The target is a DsrE/DsrF-like family protein from Alcanivorax, possibly a single domain of it.

Target sequence: MANHTLYIATGSHPFSSQFQEMLDMLLTGAAFGQATTLWLTPPALATLKLCPNDTLMQLADFGVRCVTEKPGRGENTTAATPCPVSADPLGYDELLSLRTQCDQILVF

Starting nanobody, numbered sequentially along the chain: DVQLQASGGGSVQAGGSLRLSCVASQNISSFYTVGWYRQVPGSQRERVALIYREIIIYAGSVEGRFTISRDNAKNSIYLQMNNLKPEDSAVYYCRATLRHSYWGQGTQVTVSS

The two are predicted to dock like this:
Amino acid sequence: MANHTLYIATGSHPFSSQFQEMLDMLLTGAAFGQATTLWLTPPALATLKLCPNDTLMQLADFGVRCVTEKPGRGENTTAATPCPVSADPLGYDELLSLRTQCDQILVF
Amino acid sequence: DVQLQASGGGSVQAGGSLRLSCVASQNISSFYTVGWYRQVPGSQRERVALIYREIIIYAGSVEGRFTISRDNAKNSIYLQMNNLKPEDSAVYYCRATLRHSYWGQGTQVTVSS
Repeated sequence: MANHTLYIATGSHPFSSQFQEMLDMLLTGAAFGQATTLWLTPPALATLKLCPNDTLMQLADFGVRCVTEKPGRGENTTAATPCPVSADPLGYDELLSLRTQCDQILVF
Repeated sequence: DVQLQASGGGSVQAGGSLRLSCVASQNISSFYTVGWYRQVPGSQRERVALIYREIIIYAGSVEGRFTISRDNAKNSIYLQMNNLKPEDSAVYYCRATLRHSYWGQGTQVTVSS
């Protein structure tokens, strides 16, 4: 039975031990074929803008899907995804659907 | 700064073999991932083979034909390419990543039918 694990990053510093633990868990699971999605919340994106981590640019190489939240209503929408990572911006309904599809949700 | 020097490319007939080498200027064992990518003109670089810890990941199109390895004592990454096909023709790049990615300059592989 395929497991789909959702990792939610809440803003730990990208070079912290907590963030590294998250990466180790998600990349190891994905390397063994586990369906894996990383959701970068707005605080996590802000932190990554200040301190980029190129390992996150390799998520697709492990088959990990990376998602972000679309900008809120009334916000400036001319800035697409605020990279430093390649990620799919999802709306509220899409994020809710993602959460309900996943067997495990881990928060970091 | 880390420098990666790729070599071993060339021209071969289909069914042939090549071994690519990549020498790093610094300790390769400290990198989170090391690997080989390839690029055909007009396309993005694609992952061919990647080492992460003790786990190796191959592109499906090369599995069983290519073997990635590394020698930490020589700061080197290798790609043994067997049973080469014309669709394997590309520029091959080595990559090493920790906080930043470092790329080799590329080595051309051309496979004629």

All structures and binding effects here are model predictions, so experiments might show something different.

On the matter of Y52L, predicted binding suffers badly. In the starting design, Y52 of the binder's CDR2 lies against target L27, T28 and F62 and hydrogen bonds to T28 and the backbone of D24. With leucine there, the binder cannot be placed reliably. Leucine is hydrophobic but shorter and not flat, so it probably cannot cover this patch as a ring does. The starting design remains the incumbent.

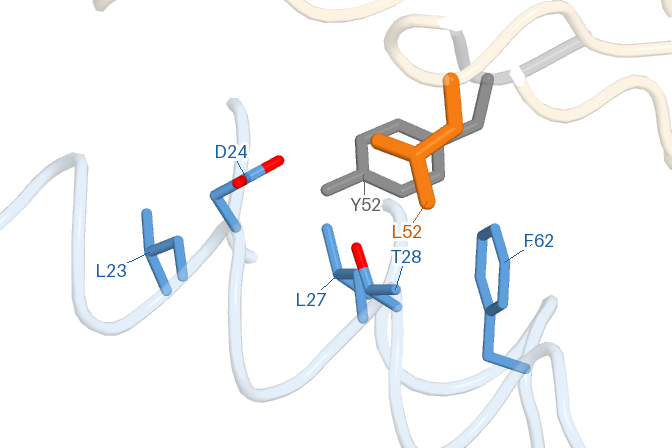
Y52L near target D24, L27, T28 and F62, with the old side chain gray, the new one orange and target residues blue. Throughout, dashed lines are the polar contacts of just the one model drawn; the text goes by what most predictions agree on, which may be fewer bonds.

For Y32F, the computed call is weaker binding than the incumbent's. Binder Y32, in CDR1, hydrogen bonds to target Q20 and to both side chain and backbone of D24. Phenylalanine still rests on target L27 and T55 but makes none of those bonds, and binder T97 also loses touch with target D54. The substitution removes only a hydroxyl, which suggests that this group helps anchor the loop.

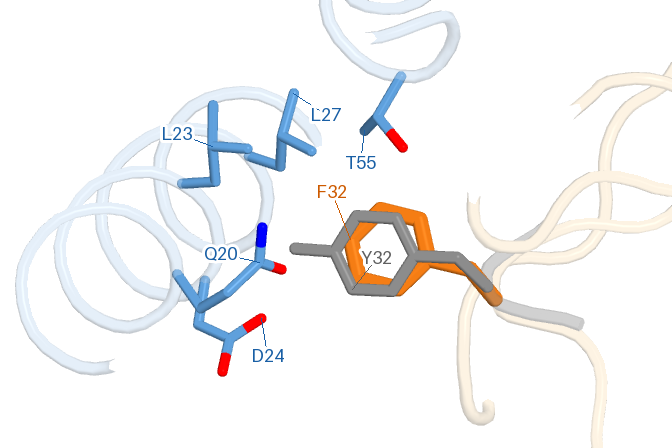
Y32F among target Q20, D24, L27 and T55.

Scoring L50D suggests much poorer binding to the target. L50, in the binder's CDR2, sits against the ring of target F62, and the aspartate variant yields no trustworthy complex. A likely reason is that burying a carboxylate against a hydrophobic ring is costly, especially with the target's acidic D61 next door.

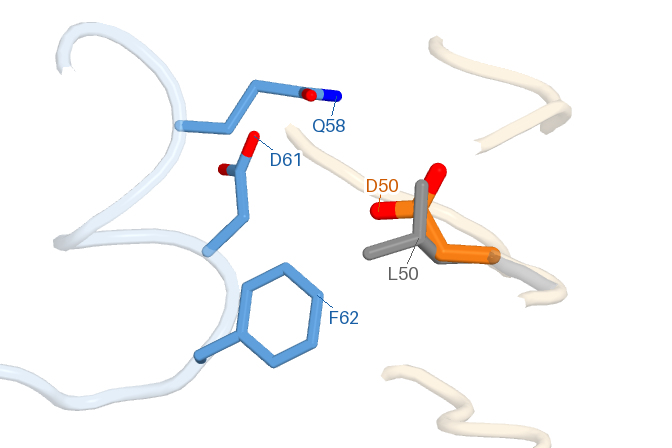
L50D laid onto the earlier design's pose, beside target Q58, D61 and F62.

Introduced together, I57V+R99F give a predicted affinity that is severely compromised. Binder I57, in CDR2, touches target A31 and F62, while R99, in CDR3, leans on target F15 and shares a backbone hydrogen bond with D54. No reliable arrangement emerges for the pair. Valine may reach less well and phenylalanine may fit awkwardly, but the blame cannot be divided.

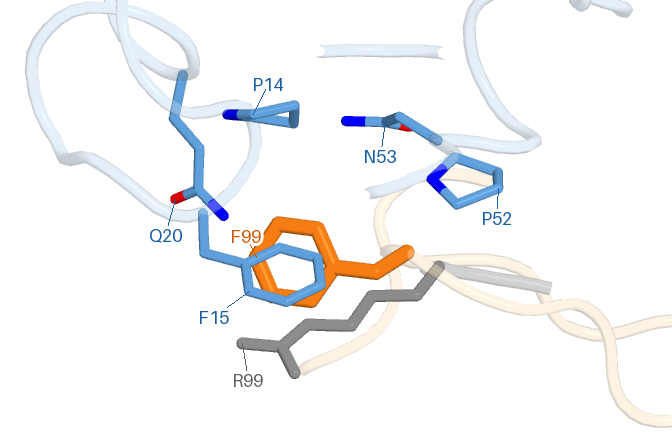
R99F near target P14, F15, P52 and N53.

With R95W+S101H, modelled binding suffers greatly. Both positions belong to the binder's CDR3: R95 lies along target Q58 and forms a salt bridge with D61, and S101 nestles against target D54, bonding to it through its backbone. The candidate finds no convincing position on the target. Two rings may crowd this polar area, though either alone could be responsible.

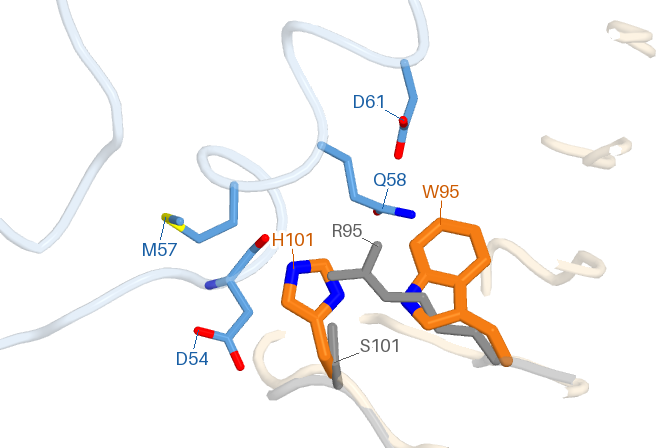
R95W+S101H laid onto the earlier design's pose, with target D54, M57, Q58 and D61.

The computed call on Y32F+I55R is far weaker binding, and the model cannot settle on a complex. Binder I55, in CDR2, normally covers the target's hydrophobic A31 and F32. Y32F alone does less harm, so arginine seems to add to the damage, plausibly by bringing a charge to a nonpolar surface.

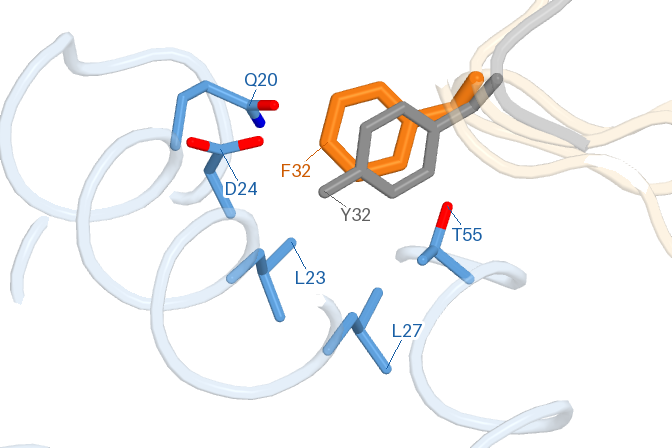
Y32F beside target Q20, L23, D24, L27 and T55.

Scoring Y52R points to much poorer binding. Arginine might in principle reach target D24, but it replaces the binder's ring on target L27, T28 and F62 with a flexible, charged chain, and no dependable pose results. Taken with Y52L, this suggests that neither length nor hydrophobicity alone can stand in for an aromatic ring.

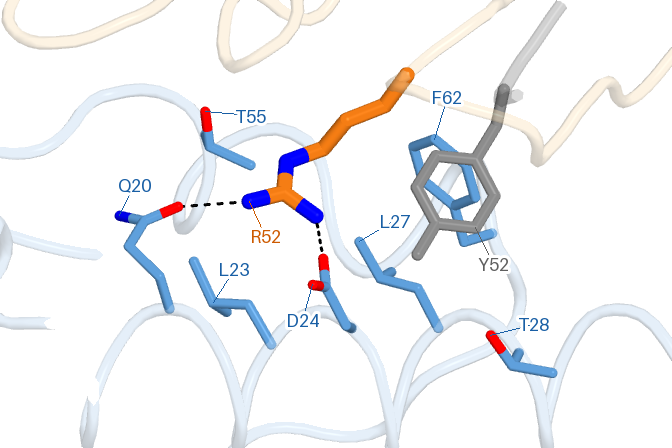
Y52R near target D24, L27, T28 and F62.

Introduced into the binder, R99M gives an expected affinity that is compromised. Methionine keeps both of arginine's interactions, the contact with target F15 and the backbone hydrogen bond to target D54, so the contacts do not explain the loss. The incumbent is still the starting design.

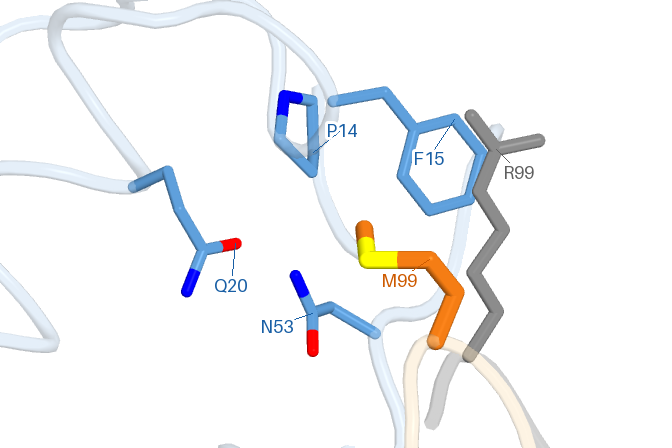
R99M alongside target P14, F15, Q20 and N53.

On the matter of I57L, predicted binding improves. The binder's isoleucine touches target A31 and F62, whereas leucine in this model touches only F62, so the gain does not come from added contacts. Leucine is similarly hydrophobic but branches farther from the backbone, which may seat it more comfortably against the ring. I57L is carried forward in a new incumbent.

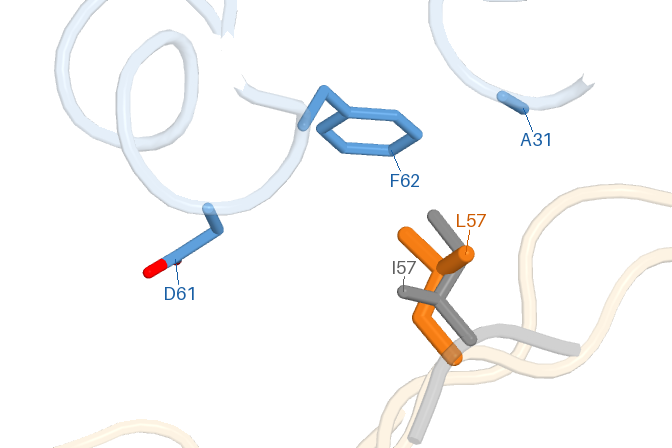
I57L beside target A31, D61 and F62.

For Y52L+S101L, the computed call is binding far weaker than the new incumbent's. The substitutions remove the binder's ring from target L27, T28 and F62 and put a bulkier group beside target D54, and the complex cannot be modelled with confidence. Y52L is already very damaging alone, so this says little about S101L.

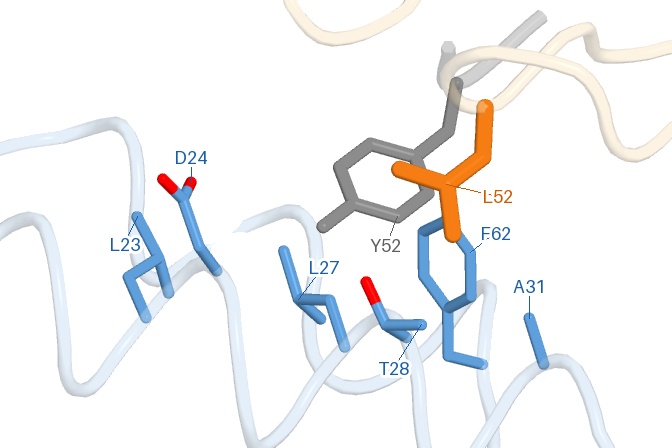
Y52L among target D24, L27, T28, A31 and F62.

Scoring Y32H suggests much poorer binding. In the incumbent, binder Y32 hydrogen bonds to the D24 side chain and the L23 and D24 backbone of the target, and lies against D24, L27 and T55. Histidine only grazes target T55 and Q58. The loss spreads: binder T33 gives up its bond to Q58, Y52 its bond to the D24 backbone, and T97 its contact with D54. The smaller ring apparently supplies neither tyrosine's reach nor its packing, which may unsettle the neighboring loops.

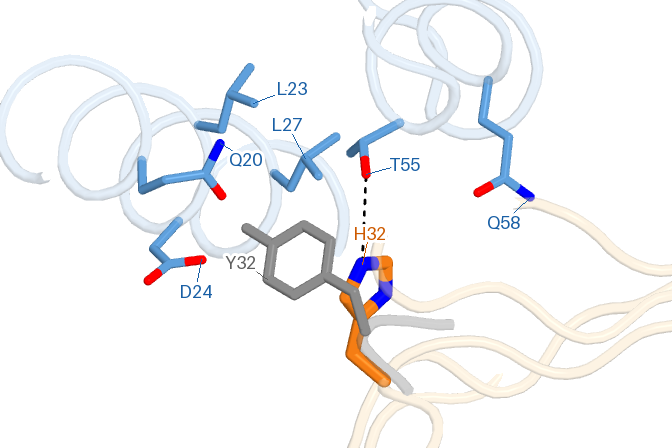
Y32H with target L23, D24, L27, T55 and Q58.

Introduced into the binder, S101T lowers the predicted affinity. Threonine keeps serine's contacts with target D54 and even adds a hydrogen bond to it, but binder Y37, in the framework, loses its bond to target Q58. The extra methyl group may shift the binder's seating, a reminder that a local gain can be paid for elsewhere.

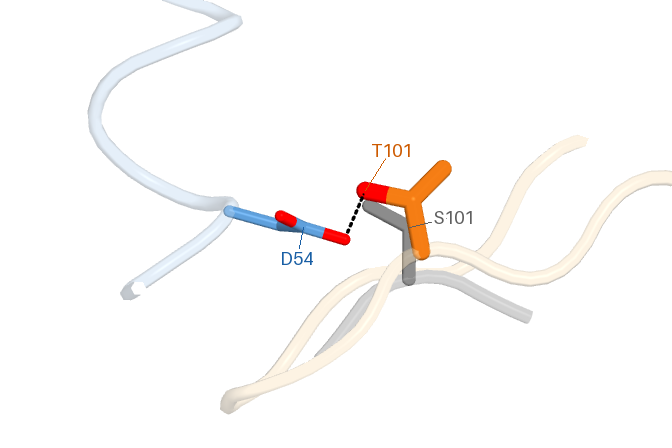
S101T next to target D54.

With R95Q, modelled binding improves. In the incumbent, binder R95 merely rests against target Q58, without the salt bridge to D61 seen in the starting design. Glutamine hydrogen bonds to Q58, and binder Y32 gains contact with target L23. A shorter, neutral amide probably suits this spot better than a long side chain whose charge is unpaired. The incumbent now carries I57L+R95Q.

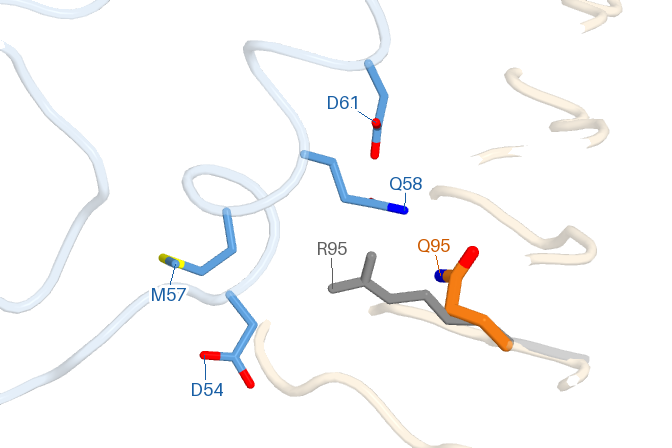
R95Q near target D54, M57, Q58 and D61.

The computed call on T97S+S101L is far weaker binding. In the binder's CDR3, position 97 trades its packing against target D54 for a hydrogen bond to Q58. Leucine at 101 keeps serine's hold on D54 and also reaches target M57 and Q58, while binder Y32 loses its contact with target L23. The new contacts may reflect crowding more than fit, but neither substitution is tested alone.

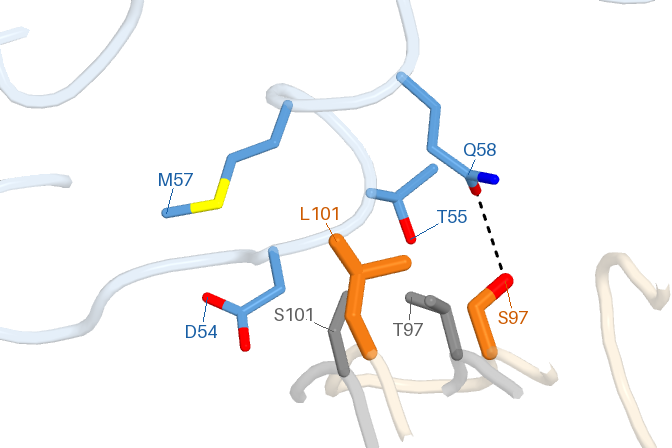
T97S+S101L with target D54, T55, M57 and Q58.

Scoring S101P suggests much poorer binding, with no credible placement of the binder. The serine hydrogen bonds to target D54 through its backbone. Proline has no backbone NH to donate and restricts the loop's shape, and either property could disrupt this grip. The incumbent stands.

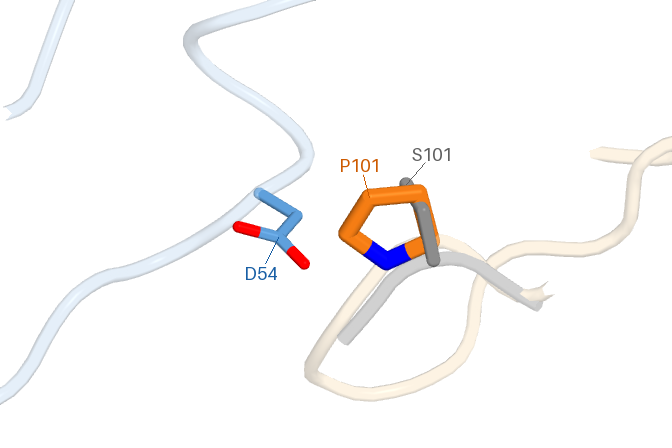
S101P laid onto the earlier design's pose, next to target D54.

Introduced together, Y52F+R99Y give a predicted affinity that is improved. Binder F52 stays against target L27, T28 and F62 while giving up tyrosine's hydrogen bonds to T28 and the D24 backbone. Binder Y99 keeps arginine's contact with target F15 and its backbone bond to D54, and binder Y32 loses a bond to target Q20. The ring at 52 thus appears to matter more than its hydroxyl, and a ring at 99 may complement F15, but neither substitution can claim the gain alone. Both are kept.

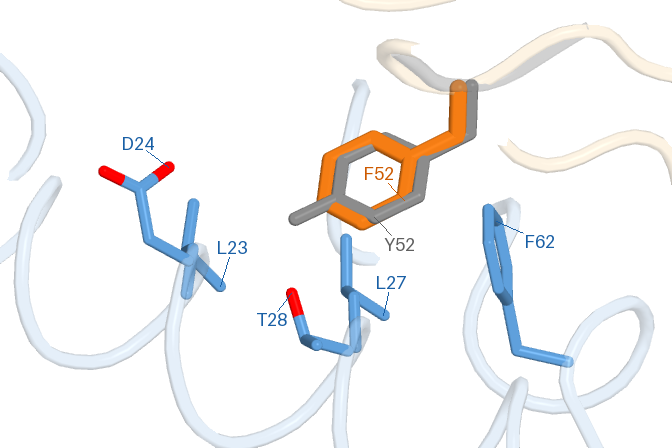
Y52F against target L23, D24, L27, T28 and F62.

The best design overall carries Y52F+I57L+R95Q+R99Y. It has a confidently modelled interface and is predicted to bind far better than the starting nanobody.

Final sequence: DVQLQASGGGSVQAGGSLRLSCVASQNISSFYTVGWYRQVPGSQRERVALIFREIILYAGSVEGRFTISRDNAKNSIYLQMNNLKPEDSAVYYCQATLYHSYWGQGTQVTVSS

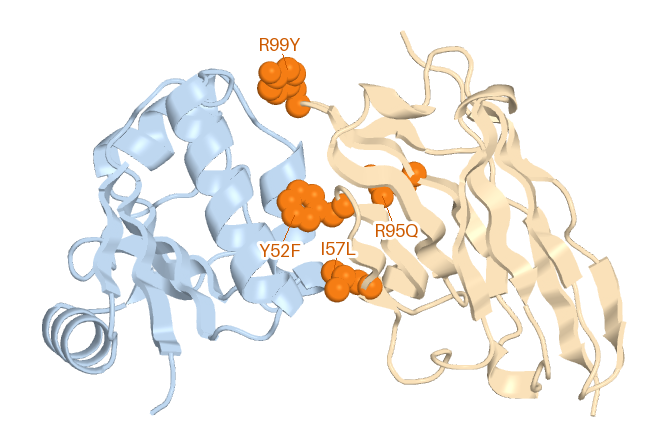
The whole final complex, with the target pale blue, the binder pale orange and the side chains that differ from the start as orange spheres.

The predictions favor a binder that covers the target's helical patch of L27, T28, A31, F32 and F62 with nonpolar CDR2 side chains. That means an aromatic ring at binder position 52, leucine at 50, isoleucine at 55 and leucine at 57, which touches both A31 and F62 in the final model. Candidates that put a charge on this patch, or leucine in place of the ring, fare very poorly.

Around the patch, the predictions favor well-placed polar groups. Binder position 32 does best as tyrosine, whose ring meets target L23, L27 and T55 while its hydroxyl reaches D24; phenylalanine and histidine both fall short. Target Q58 accepts a neutral glutamine at binder position 95, alongside bonds from binder T33 and Y37. Binder R53 pairs with target D24, and framework Y37 and R47 hold target D61, although T33, Y37, R47 and R53 are never varied.

In CDR3, the predictions favor keeping the backbone bonds from binder positions 99 and 101 to target D54, with T97 packed alongside. Position 99 accommodates tyrosine against target F15, at least in company with Y52F, while methionine does worse than arginine. Position 101 is best left a small serine, since every candidate with a bulkier residue or proline there is predicted to bind less well, even when it adds contacts.